Side-chain choices for a minibinder against a ClpS core domain

How can one small protein cover exposed hydrophobic side chains while also accommodating the charged groups beside them? Burying a greasy surface is favorable, but taking water away from a charge is costly unless a partner replaces it. This is the problem posed by the target, an adaptor protein ClpS core domain-containing protein from the Bacteroidota/Chlorobiota group. All structures here are computed, and each effect on binding is inferred from a prediction model's assessment of the interface, not measured.

Target sequence: MTSKEIKRKQSGNPGNDSAKDNFLILHNDNVHSFDYVTHALIEICEHTFEQASQCTLITHYKGKCDIKKGGLKALKPLKDALTERNLNATIN

Starting binder, 93 residues: NISAEEVLREAAVLLDIQKDGDRGTLWMRLVVIMPTPKGIHVFTANYDLDEMSLDEIFEEFRRELVEDLREYGVEEPERVAEEVVRRLRRRLQ

Predicted complex (target, then binder):
């Protein structure tokens, strides 16, 4: 299985977290079921079922998925909540 | 190498649009999942809808996908990329 990702670089003011765009990234593990991950995304990230299942599928095939865009202040609570669910989430 | 017909028969396209949680701006994710001689391959890109028109986004995705298809041994990469973009545009309608 292989993957390639092209990301468009986002503009922002240096030193202003609210103006900088970050991504919350979910990383694959071999522990949690599709349903577990999908429901966690719906509950924590407020995704629709379609959005959450799409992210779960991408994470499975690509090994990771950008699941939400925002500033660090908006993303950190989401990352922490996913981590509490034993999911591997990071902010780039 | 894999034929355009086999790739297009088996390919899946995904499209999502979300609001940025801080600014309320829109971003778009485009995805193609397809077979290659190396196995299932996933090509993705994210775009900011406040900075690019839909036409600019799809043309940029098409150009990047052509290069990716060549790298992964997909025959007729320009024809495949055009059809993939056509399918993605239909997802918006």
């Amino acid at each position: 299985m292989t993957s390639k990702e092209i990301k468009r670089k986002q503009s922002g003011n240096p030193g202003n977290d609210s103006a900088k765009d970050n991504f919350l990234i979910l990383h694959n593990d071999n522990v949690h079921s599709f349903d577990y991950v999908t429901h966690a995304l719906i509950e924590i990230c407020e995704h629709t079922f379609e959005q959450a299942s799409q992210c779960t599928l991408i994470t499975h095939y690509k090994g990771k998925c950008d699941i939400k865009k925002g500033g660090l202040k908006a993303l950190k609570p989401l990352k922490d909540a996913l981590t509490e669910r034993n999911l591997n989430a990071t902010i780039n | 190498n894999i034929s355009a017909e086999e790739v297009l028969r088996e390919a899946a396209v995904l499209l999502d649009i979300q609001k940025d949680g801080d600014r309320g701006t829109l971003w778009m994710r485009l995805v193609v999942i397809m077979p290659t001689p190396k196995g299932i391959h996933v090509f993705t890109a994210n775009y900011d809808l406040d900075e690019m028109s839909l036409d600019e986004i799809f043309e940029e995705f098409r150009r990047e996908l052509v290069e990716d298809l060549r790298e992964y041994g997909v025959e007729e990469p320009e024809r495949v990329a055009e059809e993939v973009v056509r399918r993605l545009r239909r997802r918006l309608q």

Each round makes one or more swaps in the parent, meaning the best binder so far.

1. What happens with tyrosine in place of Thr44, on the binder's third strand? Result: The predicted effect is strongly negative, and the parent stays. Thr44 rests against target Lys62, whereas the variant cannot be placed reliably on the target. The aromatic ring may be too large for this spot.

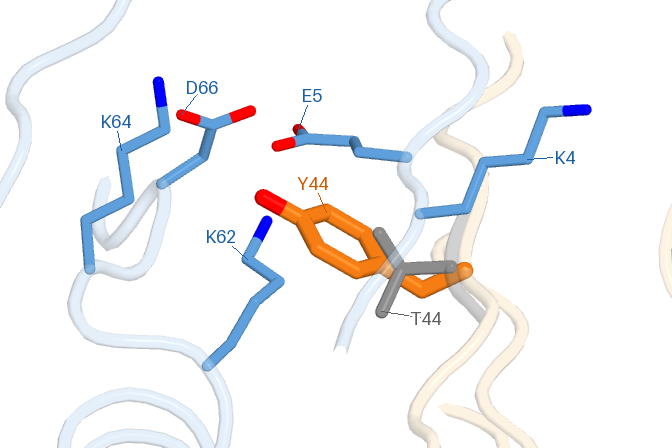
Tyrosine (orange) in place of Thr44 (gray), laid onto the parent's pose near target Lys62, Lys64 and Asp66 (blue). Each close-up shows one of several predicted models, with close polar atoms joined by dashes; the description keeps to bonds found in a majority of the models.

2. How does the binder fare with isoleucine in place of Asp16 on the first strand and leucine in place of Asp68 on the second helix? Result: The pair is expected to reduce affinity sharply and is dropped. Binder Asp16 hydrogen-bonds to target Gln51, while binder Asp68 has no consistent partner. Losing that bond is a plausible cause, but the variant has no dependable pose and neither swap is tested alone.

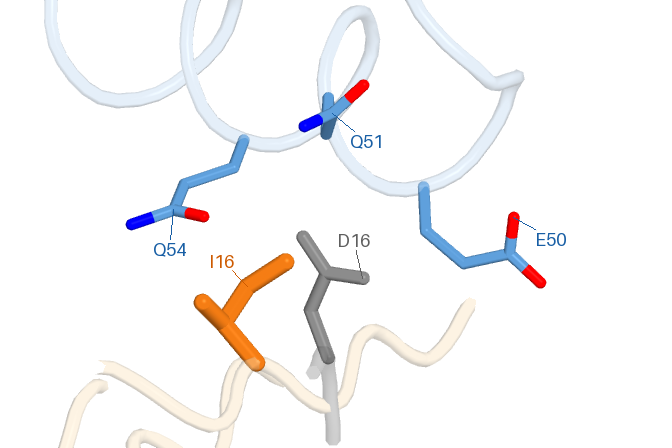
Isoleucine in place of Asp16, with target Glu50, Gln51 and Gln54.

3. What follows from tryptophan in place of Val42 and valine in place of Tyr47, both on the third strand? Result: Predicted affinity is essentially unchanged, so the parent remains. Tryptophan keeps valine's contacts with target Tyr61 and Lys62 and also reaches Ile58 and the target's N-terminal segment. Binder Val47 grazes target Arg8, where tyrosine has no steady contact, and binder Ile40 loses target Tyr61. A broader contact need not be a better one.

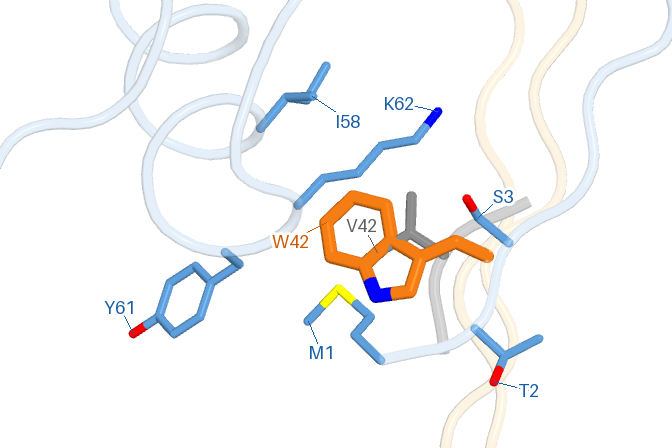
Tryptophan in place of Val42, with target Met1, Ser3, Ile58, Tyr61 and Lys62.

4. What is the effect of tryptophan in place of Asp20, on the first strand, with aspartate in place of Val42? Result: A large loss of affinity is predicted, and neither swap is kept. In the parent, Asp20 lies against target Lys69, and Val42 against target Tyr61 and Lys62. No trustworthy pose emerges for the variant. Burying a carboxylate beside the aromatic ring could be costly, though the tryptophan may share the blame.

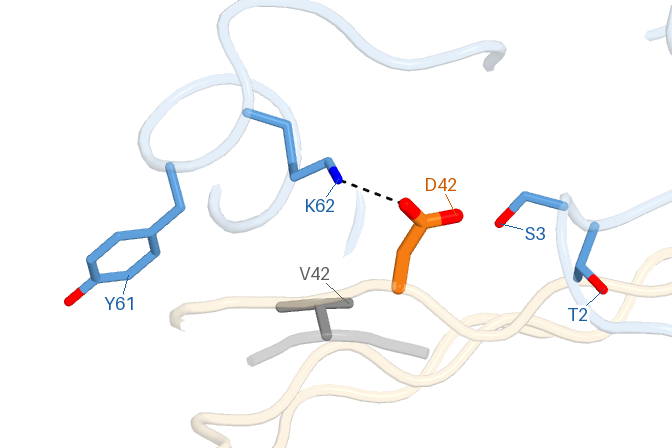
Aspartate in place of Val42, with target Tyr61 and Lys62.

5. What about methionine in place of Ile40 and asparagine in place of Val42, along the third strand? Result: The predicted effect is heavily negative, leaving the parent unchanged. Both original residues touch target Tyr61, and the variant's placement is uncertain. Together with rounds 3 and 4, this suggests that binder position 42 needs hydrophobic character more than a particular size, although no round isolates it.

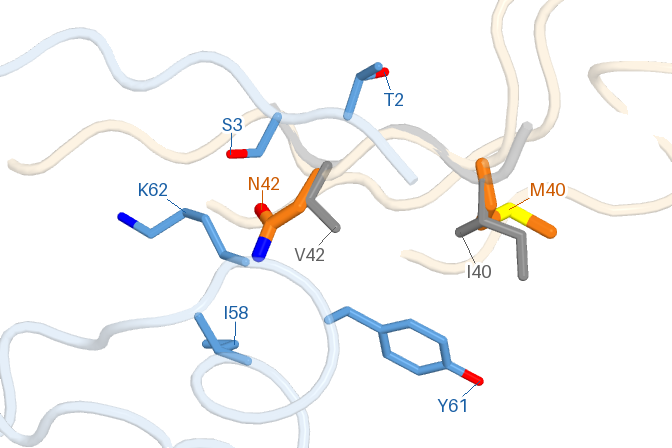
Methionine in place of Ile40 and asparagine in place of Val42, laid onto the parent's pose near target Ile58, Tyr61 and Lys62.

6. How do glutamate in place of Arg29, on the second strand, and leucine in place of Ile40 perform? Result: They are expected to reduce affinity greatly and are discarded. Binder Arg29 lies along target Ile58 and hydrogen-bonds to target Gln54 and the backbone of Asp66. Shorter and oppositely charged, glutamate probably cannot fill that role. Without a reliable pose, a penalty from leucine beside target Tyr61 also remains possible.

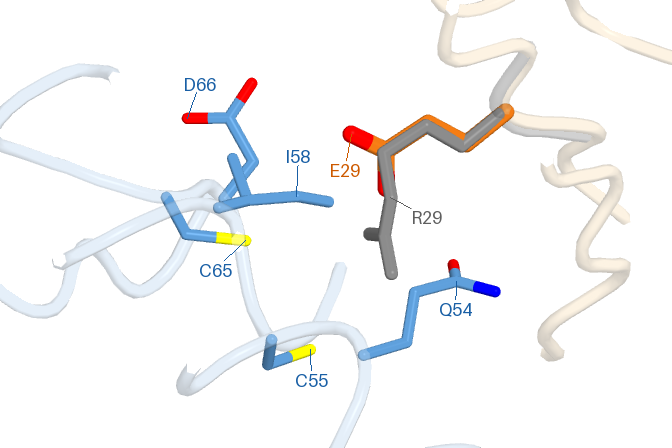
Glutamate in place of Arg29, laid onto the parent's pose near target Gln54, Ile58 and Asp66.

7. What comes of glutamine in place of Trp27, on the second strand, plus lysine in place of Thr44? Result: Predicted affinity falls steeply, and the parent stands. Binder Trp27 covers target Phe23, Lys68 and Lys69, while the variant finds no convincing placement. Glutamine offers less nonpolar surface, and the new lysine could crowd or repel target Lys62; either might explain the loss.

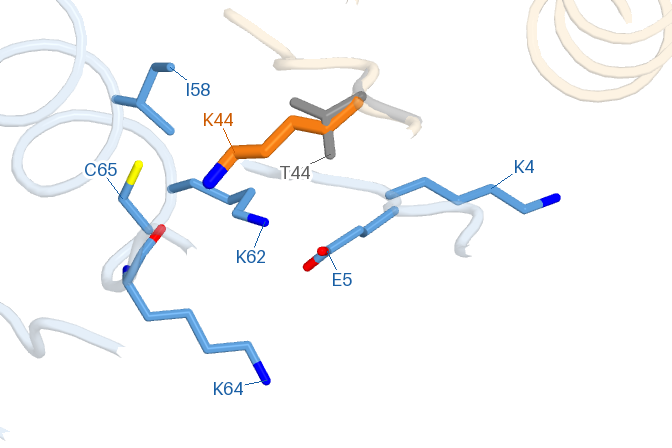
Lysine in place of Thr44, laid onto the parent's pose near target Ile58, Lys62 and Lys64.

8. What happens with leucine in place of Ala12, on the first strand? Result: This swap is expected to enhance affinity greatly, and the variant becomes the parent. Alanine has no steady contact, and leucine only brushes target Leu57. Elsewhere, binder Leu14 gains target Ile58, the backbone of binder Leu15 hydrogen-bonds to target Gln54, and binder Trp27 reaches target Asp66, while binder Arg29 loses its bond to Gln54. Leucine may therefore act indirectly, by changing how the sheet sits against the target helix.

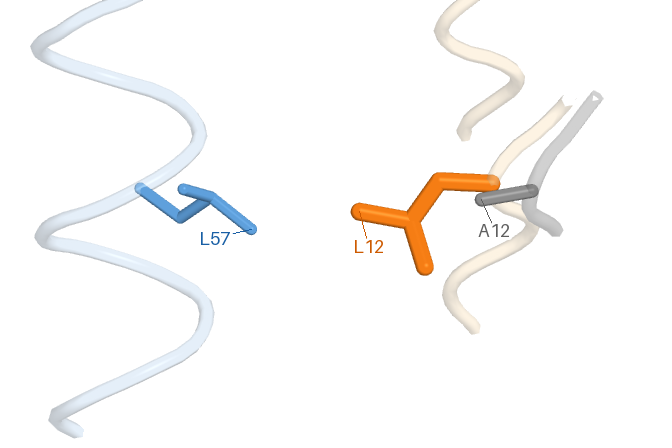
Leucine in place of Ala12, with target Leu57.

9. How does the binder respond to lysine in place of Arg23, in a loop, and isoleucine in place of Ala45, on the third strand? Result: The predicted effect is positive, and both swaps carry forward. Arginine only skims target Asp21, whereas lysine settles against it and forms a salt bridge. Isoleucine keeps alanine's contact with target Ile6 and adds Arg8. This round cannot divide the credit.

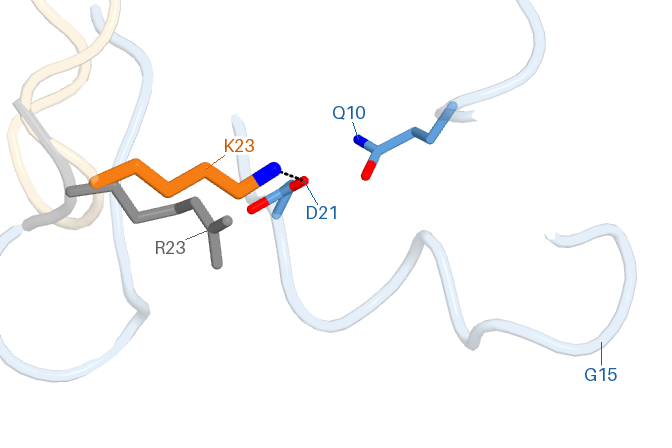
Lysine in place of Arg23, with target Gln10, Gly15 and Asp21.

10. What does aspartate in place of Tyr47 do? Result: It is expected to reduce affinity and is not kept. In this parent, tyrosine leans on target Arg8; aspartate finds no lasting partner despite its complementary charge. Binder Thr44 also loses target Lys62, although hydrogen bonds appear elsewhere. Since valine is tolerated here in round 3, the trouble may be aspartate's poor fit to a strand.

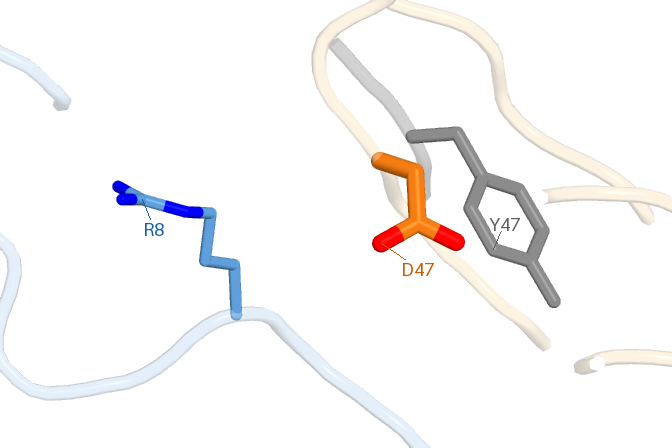
Aspartate in place of Tyr47, with target Arg8.

11. What is predicted for leucine in place of Tyr72, on the second helix? Result: The predicted effect is neutral, and tyrosine stays. Its contact with target Thr2 disappears with leucine, while binder Asp68 picks up target Lys4. The tyrosine contact seems either dispensable or readily offset.

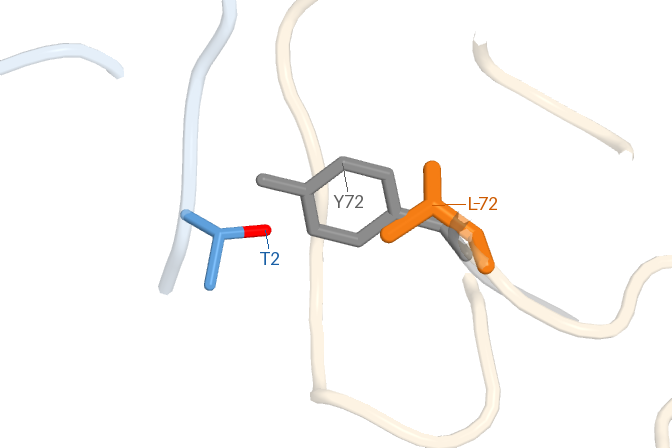
Leucine in place of Tyr72, with target Thr2.

12. What follows from glutamate in place of Gly21, in a loop, and alanine in place of Val31, on the second strand? Result: The pair is expected to enhance affinity and joins the parent. Glutamate preserves glycine's backbone hydrogen bond with target Lys69, lies against Lys68 and Lys69, and forms a salt bridge with Lys68. Alanine retains little of valine's contact with target Ile58. The charge pair is the likelier contributor, though it is not tested alone.

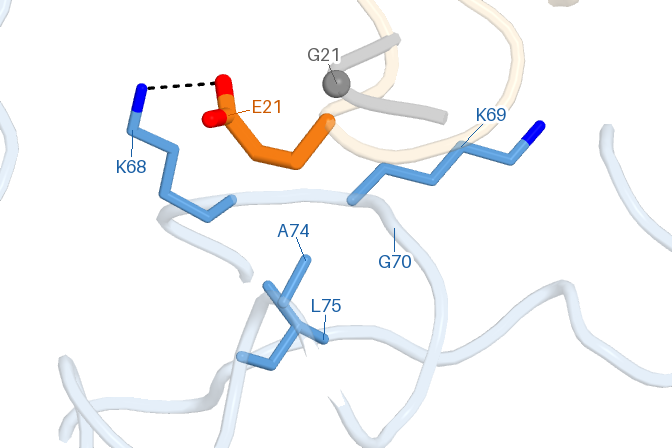
Glutamate in place of Gly21, with target Lys68, Lys69 and Gly70.

13. How does glutamine in place of Ala31 compare? Result: The predicted effect is strongly negative, so alanine remains. Alanine just reaches target Ile58, and the glutamine variant yields no reliable complex. With both valine and alanine accommodated here, a longer, polar side chain probably fits badly against this hydrophobic surface.

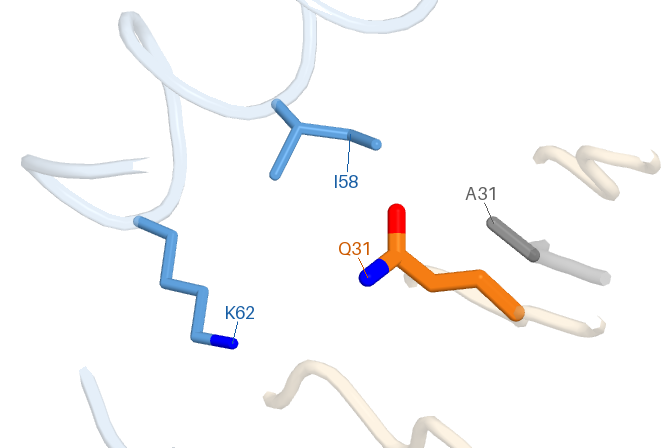
Glutamine in place of Ala31, with target Ile58 and Lys62.

14. What is the effect of valine in place of Ile40? Result: Expected affinity holds about level, and the parent is retained. Both branched side chains meet target Tyr61, so isoleucine's extra carbon appears unnecessary. A new salt bridge between binder Arg91 and target Glu50 brings no evident net benefit.

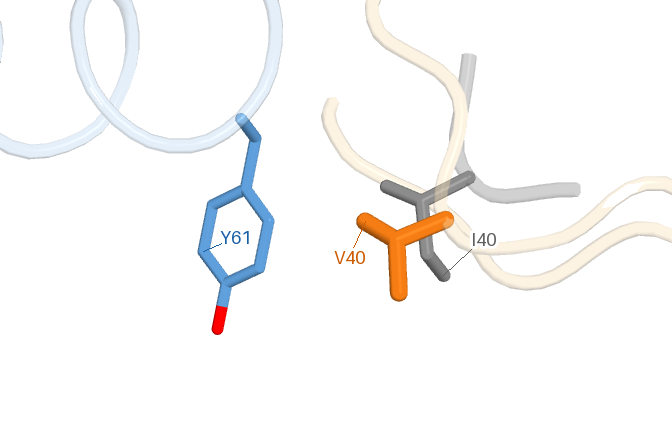
Valine in place of Ile40, with target Tyr61.

15. What comes of lysine in place of Glu64, on the second helix? Result: No appreciable change in affinity is predicted, and the swap is set aside. Glutamate only grazes target Lys7, and lysine has no consistent contact. This position is probably too peripheral for its charge to matter.

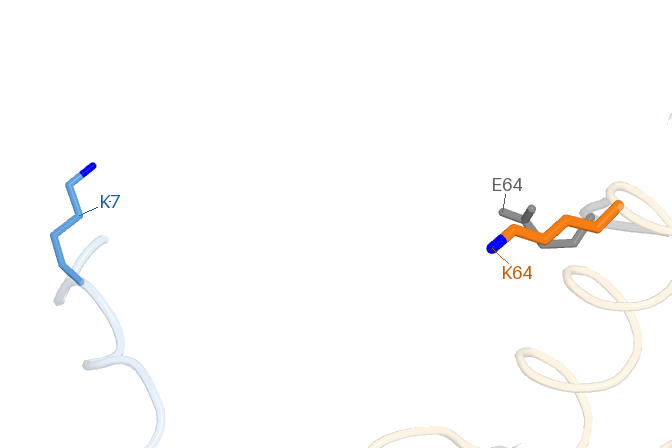
Lysine in place of Glu64, with target Lys7.

16. How do glutamine in place of Ile17, on the first strand, and threonine in place of Glu60, on the second helix, fare? Result: The predicted effect is negligible, so neither is adopted. Either residue at binder position 17 merely brushes target Gln51. Threonine lightly touches target Ile6, where glutamate has no steady partner. Such marginal contacts seem to count for little.

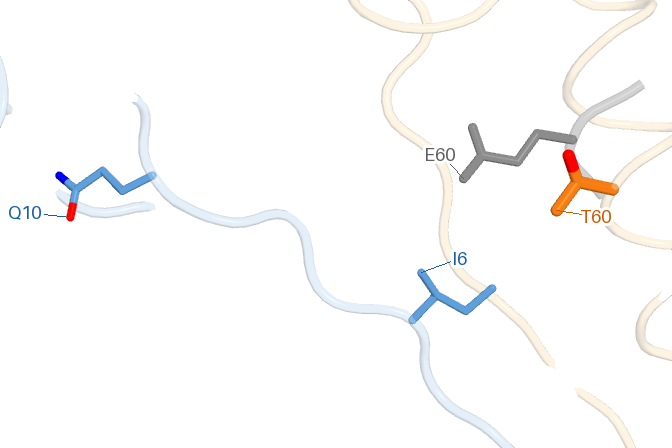
Threonine in place of Glu60, with target Ile6 and Gln10.

17. What happens with alanine in place of Ile45 and arginine in place of Glu60? Result: Affinity is expected to stay about the same, and the parent is kept. The pose shifts, isoleucine's faint contacts with target Lys7 and Lys9 vanish, and binder position 60 remains unengaged. This hints that the lysine matters more than the isoleucine in round 9.

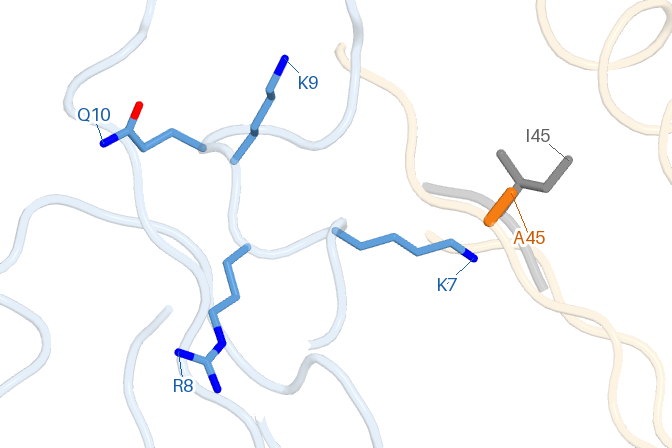
Alanine in place of Ile45, with target Lys7, Arg8 and Lys9.

18. What about serine in place of Thr44 together with alanine in place of Ile45? Result: The predicted effect is neutral, and the parent stands. Serine hydrogen-bonds to target Lys62, which threonine rests against, while alanine again gives up the light contacts with target Lys7 and Lys9. Binder Arg91 also pairs with target Glu50. Alongside rounds 1 and 7, this suggests that binder position 44 suits a small side chain.

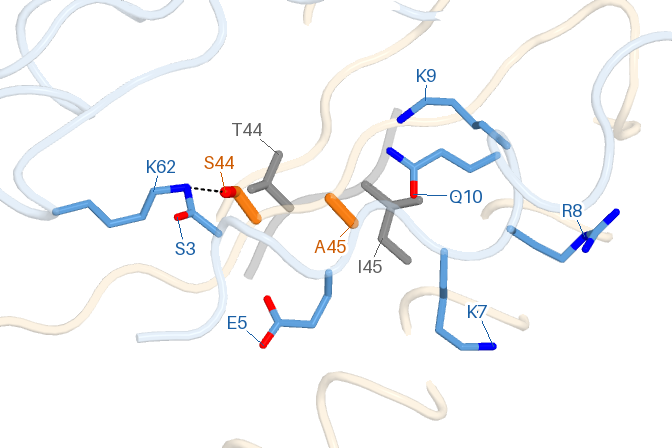
Serine in place of Thr44 and alanine in place of Ile45, with target Lys7, Lys9 and Lys62.

The best design overall comes from round 12. It carries Leu12, Glu21, Lys23, Ala31 and Ile45, and it is predicted to bind far better than the starting binder, with a confidently modelled interface.

Final binder: NISAEEVLREALVLLDIQKDEDKGTLWMRLAVIMPTPKGIHVFTINYDLDEMSLDEIFEEFRRELVEDLREYGVEEPERVAEEVVRRLRRRLQ

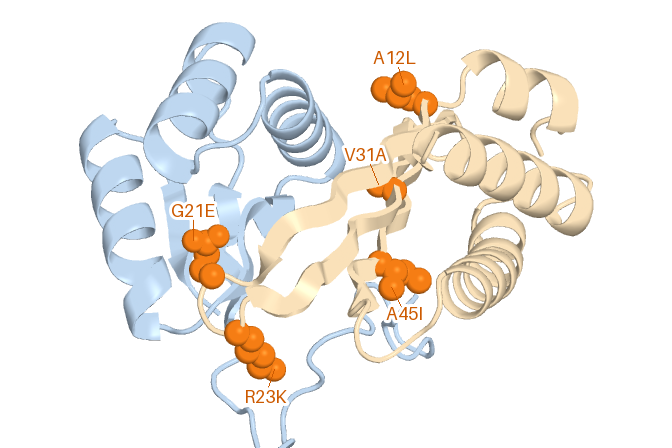
The final complex, with the target pale blue, the binder pale orange and side chains that differ from the start as orange spheres.

Against this target, the predictions favor a hydrophobic sheet face over the helix bearing Leu57, Ile58 and Tyr61. Binder Leu14, Ile33, Ile40 and Val42 provide that face, and leucine at position 12 gives the clearest predicted gain despite its light contact. Binder position 40 accepts isoleucine or valine, and position 42 valine or tryptophan. Small side chains are favored nearby: nonpolar at 31, and threonine or serine at 44.

Around this patch, the predictions favor matched partners. Binder Asp16 hydrogen-bonds to target Gln51, binder Arg29 and Asn46 engage target Asp66, and binder Trp27 lays its ring over target Phe23. The binder's acidic Glu21 and Asp48 pair with target Lys68 and Lys69, respectively, and its Lys23 pairs with target Asp21.

Single swaps in the binder argue against glutamine at 31, tyrosine at 44 and aspartate at 47. Paired swaps, with less certainty, argue against aspartate or asparagine at 42, lysine at 44, and giving up Asp16, Trp27 or Arg29.